Minibinder design against a bacterial multidrug transporter

Target sequence: MYKPLESDWRLFKKKIIGWQERYMERLLDEYANCLDRDLPVSTKFWALEKRINSDKKKPGVRLMLSRSNMVFDIARLINDGAISIEEISDFSEELKETINFFHEIE

Starting binder sequence: SELEEEEAELKKKAIEIAKRAIKIKASKELKKLLKKAFKIMINNGSLDEAEIATVKKLLEAAQAELEEEEEEAAQ

This is the structural model for those sequences.
Amino acid sequence: MYKPLESDWRLFKKKIIGWQERYMERLLDEYANCLDRDLPVSTKFWALEKRINSDKKKPGVRLMLSRSNMVFDIARLINDGAISIEEISDFSEELKETINFFHEIE
Amino acid sequence: SELEEEEAELKKKAIEIAKRAIKIKASKELKKLLKKAFKIMINNGSLDEAEIATVKKLLEAAQAELEEEEEEAAQ
């Protein structure tokens, strides 16, 4: 039965805060660039609303922490570009192997 | 809820199958089944009933393939 290493769980809880802050900073920069385009104001308003509604569901923006989801949350963070695979180097070899196995799909 | 509990159990099962698949250097067929299931499970929200049914089917197929390949590796 799957049970994540407690060291990986503690490390994830420690790292997730900074990962989310960095990702949301990048999103805010992208939103600013979107608003700066030469398009009708209403077009930009509704595009931004749509983009925020999509982004607020991503683990880099909002995440309910659970041990059972940690592997999937990390995989999703990598898939979304919130972190790179190199940023999990301090995690256990077991976790890194699992992530690499699924990452080869994406 | 029942769906949320079922989703959590499927996620645990998927990881367990993946770890066993890595150990035996699983076939591309087994990897493909797990990849399809994993892709559904890394969505933006909770899985709905149809998605859960699909993941169950994929993981059942993956489990069967895993057991066959584990038996072959043991010979």

All structures were computed rather than measured, as was each verdict on whether a mutation strengthened, weakened or preserved binding.

1. The first variant changed binder E to D at position 16, and predicted affinity held level. On the binder's first helix, E16 had only grazed target M1 and Y2, and the shorter aspartate made no lasting contact, so that touch seemed to count for little. The starting design remained the incumbent.

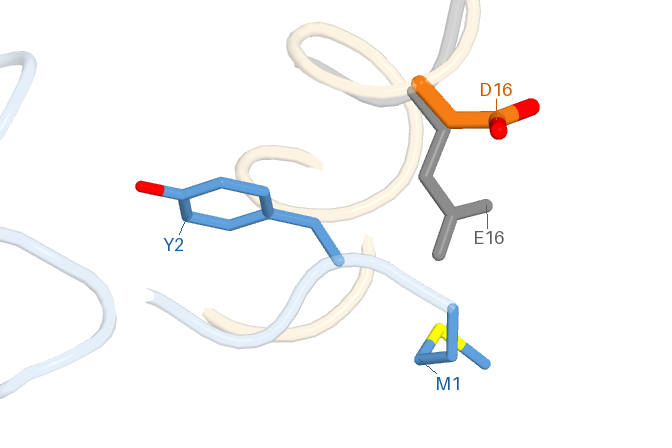
E to D at position 16 with target M1 and Y2, showing the old side chain in gray, the new one in orange and target residues in blue. Here and below, any dashes link polar atoms that lie close in one sampled model; only those that persist from model to model count as bonds in the text.

2. Three mutations came together: I to V at position 15, F to V at position 38 and K to Y at position 39. Predicted affinity rose, and this variant became the incumbent. Binder V15 kept target Y2 and F72 but lost V71. On the second helix, V38 kept target F102 but gave up F72 and A75, while position 39 had no stable contact before or after. Binder K31 and L34 now reached target I105, and binder I42 reached target A75. Smaller side chains may have let the helices settle closer, though no single mutation could be credited from this variant.

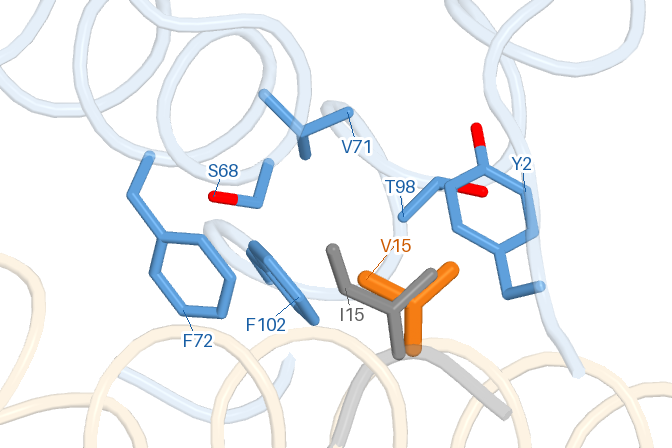
I to V at position 15, with target Y2, V71 and F72.

3. With A to V at position 14, I to L at position 22 and I to E at position 42, predicted affinity was lower and the incumbent stayed. Binder V14 leaned more firmly on target F72, and L22 preserved the contacts with target E97 and F101. Binder E42 gained a hydrogen bond to target N79 but placed its negative charge near target E106. That repulsion was a plausible cost, although the mutations were not separated.

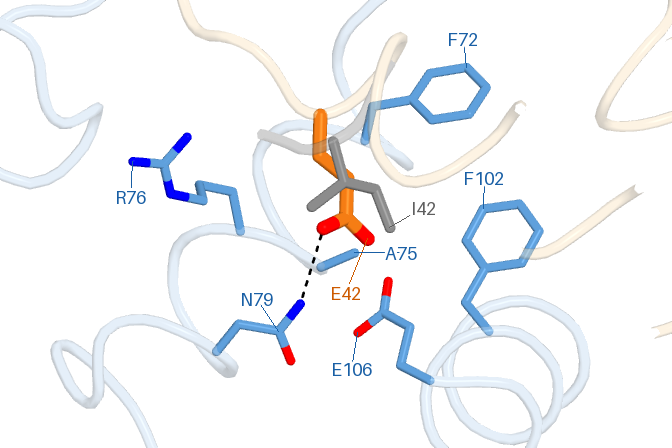
I to E at position 42, with target F72, A75, R76, N79 and E106.

4. Changing N to E at position 43 was predicted to be harmless, but was not kept. Binder N43 had only brushed target R76, and the glutamate formed no lasting contact despite its complementary charge.

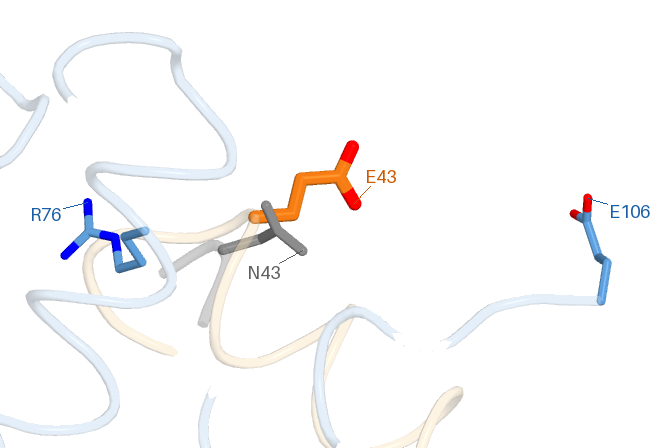
N to E at position 43, with target R76 and E106.

5. The next variant combined E to A at position 16, K to Y at position 31 and K to A at position 35. Predicted affinity fell sharply, and it was discarded. In the incumbent, binder E16 touched target M1, K31 lay against target F101 and I105, and K35 met target I105 and E106, hydrogen bonding to the latter's backbone. The variant could not be placed reliably on the target, so the loss of the lysines was only a suspected cause.

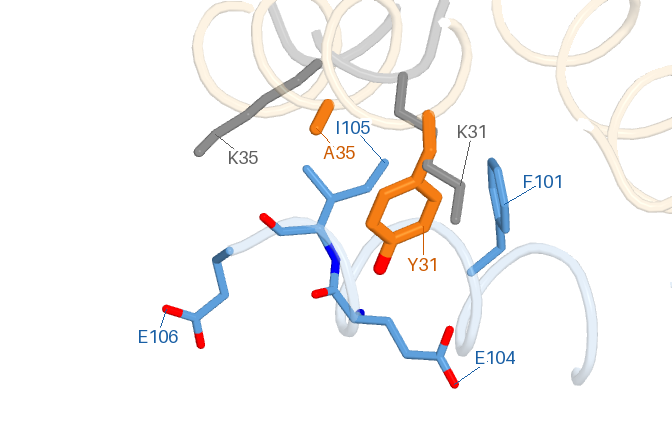
K to Y at position 31 and K to A at position 35, with target F101, E104, I105 and E106.

6. On its own, K to E at position 31 was predicted to be harmful and was dropped. The glutamate still met target F101, but binder positions 31, 34 and 35 all lost target I105, and K35 lost its hydrogen bond to the target E106 backbone. A shorter, acidic side chain probably suited the neighborhood of target E104 less well than lysine did.

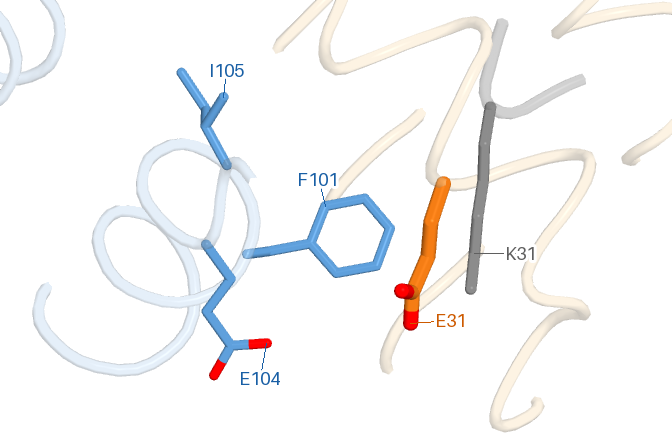
K to E at position 31, with target F101, E104 and I105.

7. Combining K to E at position 35, M to F at position 41 and N to W at position 43 gave much lower predicted affinity, leaving the incumbent in place. Binder E35 retained target I105 but lost target E106, backbone hydrogen bond included. Binder F41 rested on target F72 as methionine had, and W43 merely skimmed target R76, N79 and D80. Charge reversal beside the target's acidic end may have hurt, as may the added aromatic bulk.

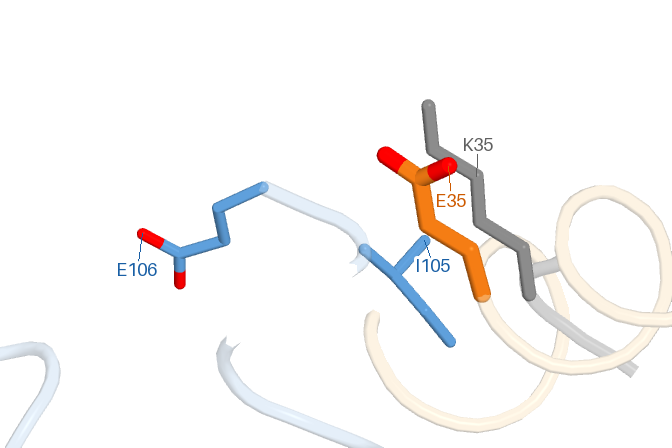
K to E at position 35, with target I105 and E106.

8. After A to M at position 21, predicted affinity was higher, making this the new incumbent. Both side chains contacted target F101 from the first helix, but the longer, flexible methionine presumably covered more of the ring. Binder E16 also gained a hydrogen bond to the target M1 backbone, while L34 lost target F101 and I42 lost its backbone hydrogen bond to target R76.

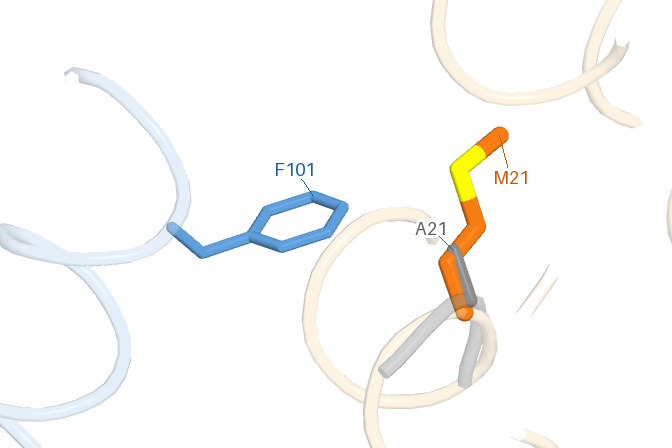
A to M at position 21, with target F101.

9. This variant carried K to F at position 12, A to P at position 18 and M to D at position 41. The set was predicted to be very harmful and was rejected. Binder K12 had contacted target M1, Y2 and S68, with A18 against target F101 and M41 against target F72. No trustworthy bound arrangement emerged for comparison. Proline could have disrupted the first helix, and aspartate would have been a poor partner for an aromatic ring.

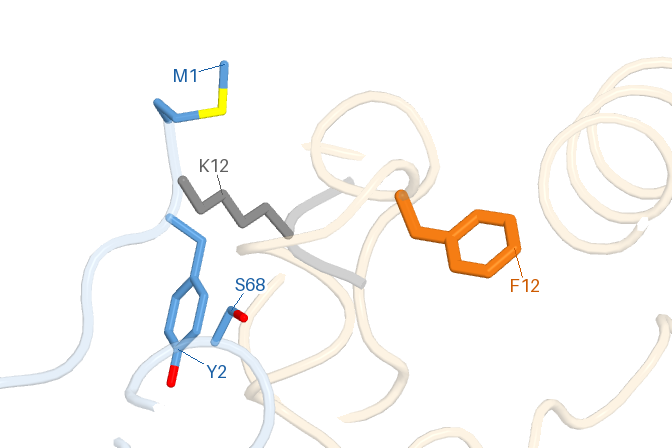
K to F at position 12, laid onto the earlier design's pose, with target M1, Y2 and S68.

10. Shortening I to V at position 42 left predicted affinity essentially unchanged, so isoleucine stayed. Valine kept target A75 and R76 and traded target F102 for F72. Either branched hydrophobic residue apparently served here.

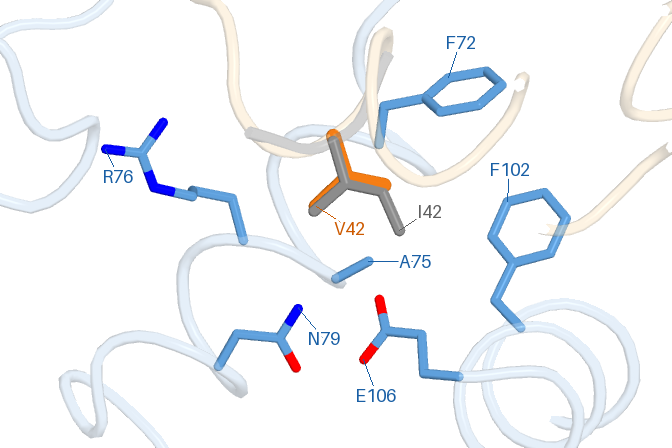
I to V at position 42, with target F72, A75, R76 and F102.

11. Changing K to L at position 12 was predicted to be helpful, and the variant took over as incumbent. Leucine kept target Y2 and S68 and exchanged target M1 for P4. Binder A14 and V38 also gained target F72, and binder V15 gained target V71. A compact nonpolar side chain likely fitted the tyrosine and proline surface better, helping nearby residues to seat.

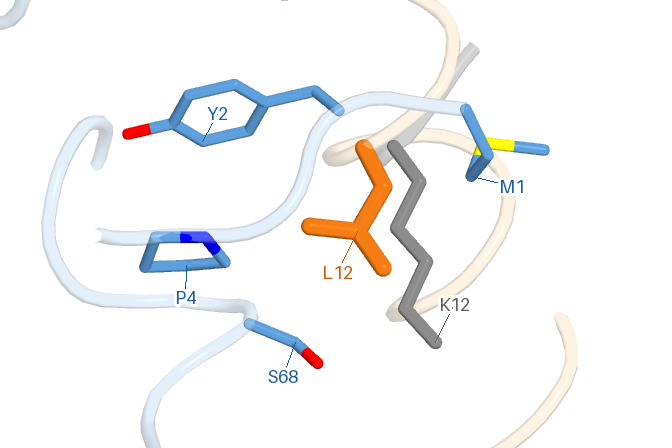
K to L at position 12, with target M1, Y2, P4 and S68.

12. With A to M at position 18, predicted affinity fell steeply, and alanine was retained. Methionine added target T98 to the existing F101 contact, but binder L12, A14 and V15 lost target P4, F72 and V71, respectively. The extra bulk seemed to prop the first helix away from the surface.

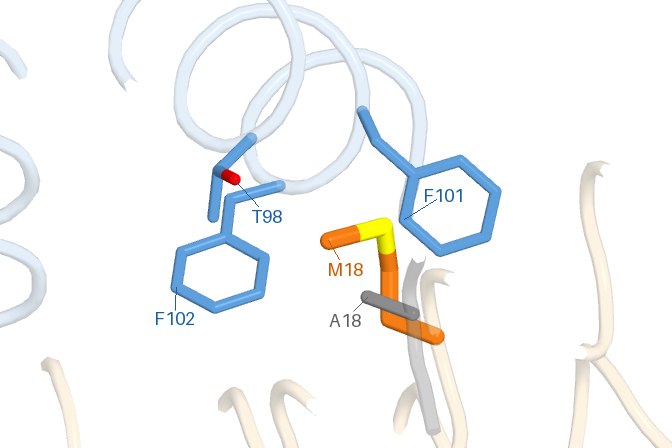
A to M at position 18, with target T98, F101 and F102.

13. Mutating K to M at position 11 lowered predicted affinity, so lysine stayed. Methionine still lay against target N69 and F72 but could not reproduce lysine's hydrogen bond to N69. The polar tip therefore appeared to matter, and a new hydrogen bond between binder N43 and target N79 did not make up the difference.

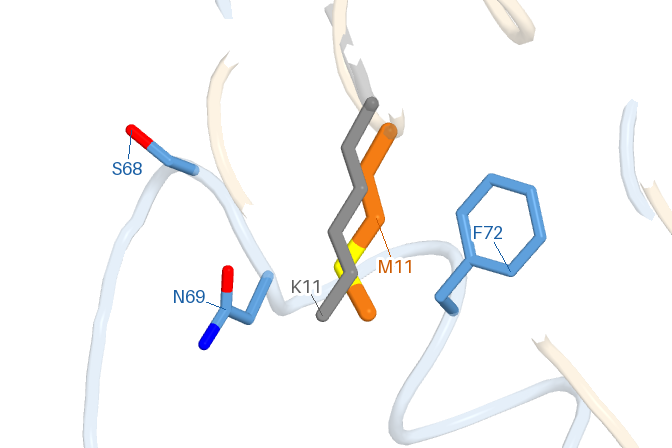
K to M at position 11, with target S68, N69 and F72.

14. For Y to R at position 39, predicted affinity was about the same and the incumbent stood. Tyrosine had no stable partner on the target, and arginine only just reached target E106, suggesting a tolerant position at the edge of the interface.

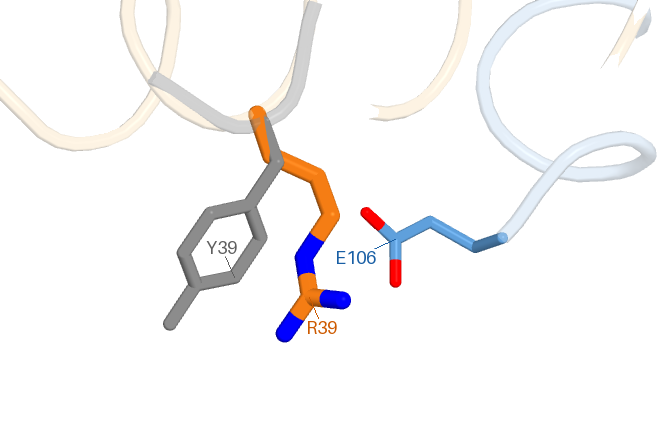
Y to R at position 39, with target E106.

15. The mutation E to D at position 16 recurred on the current incumbent and was again predicted to be harmless, without being adopted. This time aspartate rested against target M1 and Y2, which glutamate had only brushed, but the closer contact brought no evident benefit.

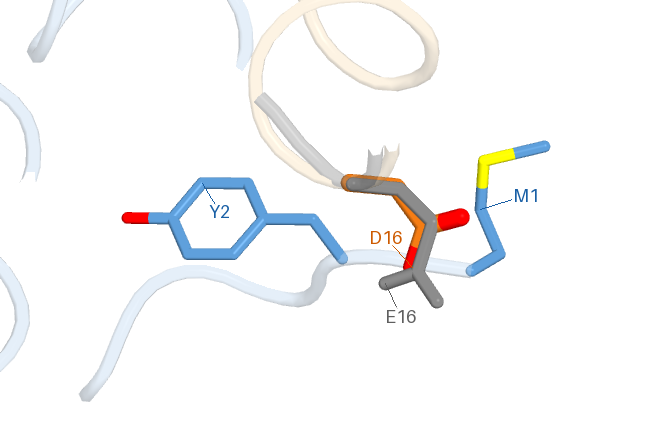
E to D at position 16, with target M1 and Y2.

16. Changing V to F at position 38 restored the starting residue, and predicted affinity was far lower. Phenylalanine added target A75 to valine's contacts with target F72 and F102, but binder K11, L12 and A14 lost their packing against target N69, P4 and F72, respectively. A large ring on the second helix apparently unseated the first. Valine stayed, and the result suggested that it had contributed to the gain in variant 2.

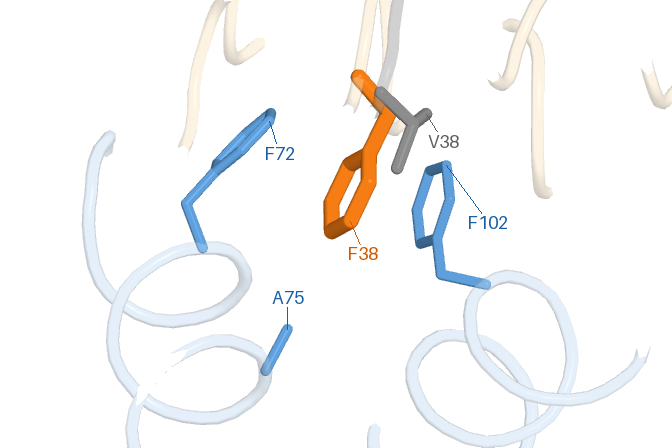
V to F at position 38, with target F72, A75 and F102.

17. The mutation M to K at position 41 was predicted to be strongly harmful and was not kept. Lysine still touched target F72, but binder L12 lost target P4 and S68, and binder V15 lost target V71. Since the two side chains are similar in length, burying a charge at this hydrophobic spot was the likely cost.

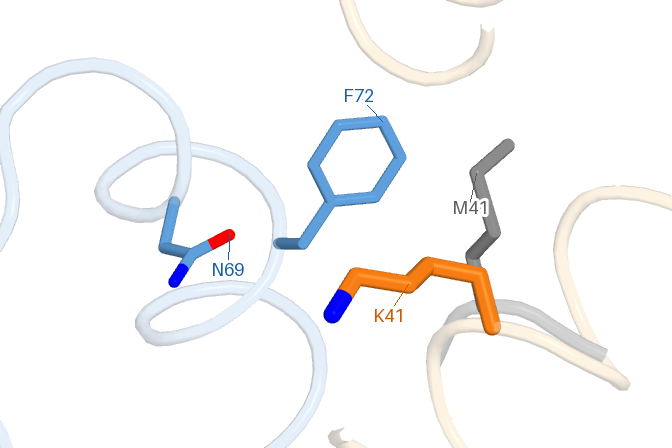
M to K at position 41, with target N69 and F72.

18. Together, L to E at position 12, A to L at position 18 and I to L at position 42 caused a large fall in predicted affinity, and the incumbent held. Binder E12 touched target M1 and S68 but lost Y2 and P4. Binder L18 spread from target F101 onto T98 and F102, while binder L42 kept only target F72, losing A75 and R76. Crowding at position 18 would have fitted the result of variant 12, though any of the three mutations could have contributed.

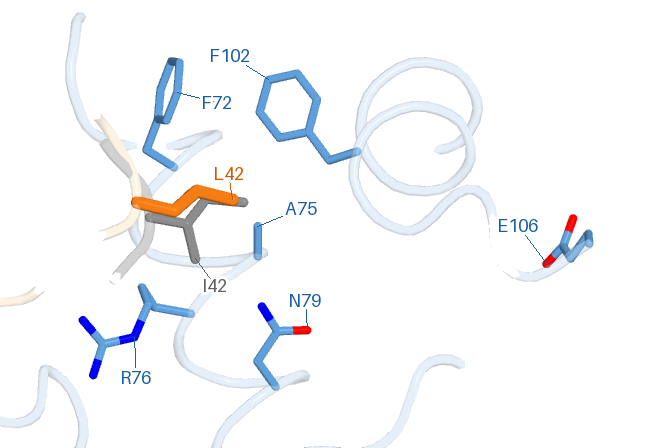
I to L at position 42, with target F72, A75 and R76.

The best design overall was variant 11, whose predicted affinity was far higher than the starting design's and whose interface was modelled with confidence. It carried K to L at position 12, I to V at position 15, A to M at position 21, F to V at position 38 and K to Y at position 39.

Final binder sequence: SELEEEEAELKLKAVEIAKRMIKIKASKELKKLLKKAVYIMINNGSLDEAEIATVKKLLEAAQAELEEEEEEAAQ

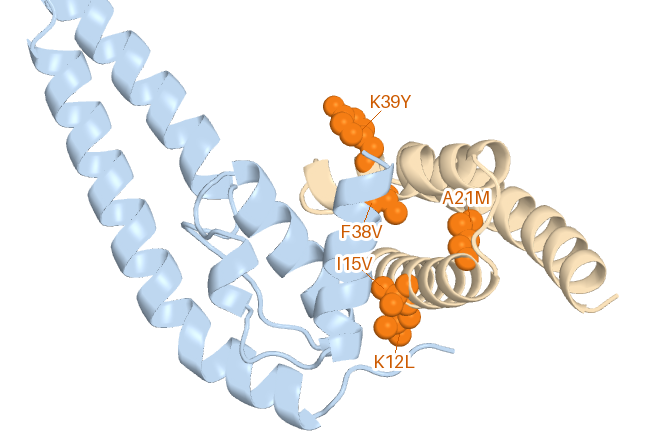
The final complex, with the target in pale blue, the binder in pale orange and side chains that differ from the start as orange spheres.

The predictions favored two helices fitted closely over target F72, F101 and F102, with small side chains at the center: alanine at binder position 18 and valine at 38. Around these they favored nonpolar residues, with leucine at 12 against target Y2 and P4, methionine at 21 against target F101, methionine at 41 against target F72, and isoleucine or valine at 42 against target A75 and R76. Binder A14, V15, I22 and L34 completed this surface but were not tested individually.

At the rim, the predictions favored lysine at binder position 11, hydrogen bonded to target N69, and at 31, which formed a salt bridge with target E104 in the final model. Binder K35 lay against target I105 and E106 but was only mutated in combinations, and K19, paired with target E94, was never varied. Binder positions 16, 39 and 43 tolerated the single mutations tried. The predictions argued against bulk at 18 or 38, charge at 41 and an acid at 31, even where the new side chain kept or extended its own contacts.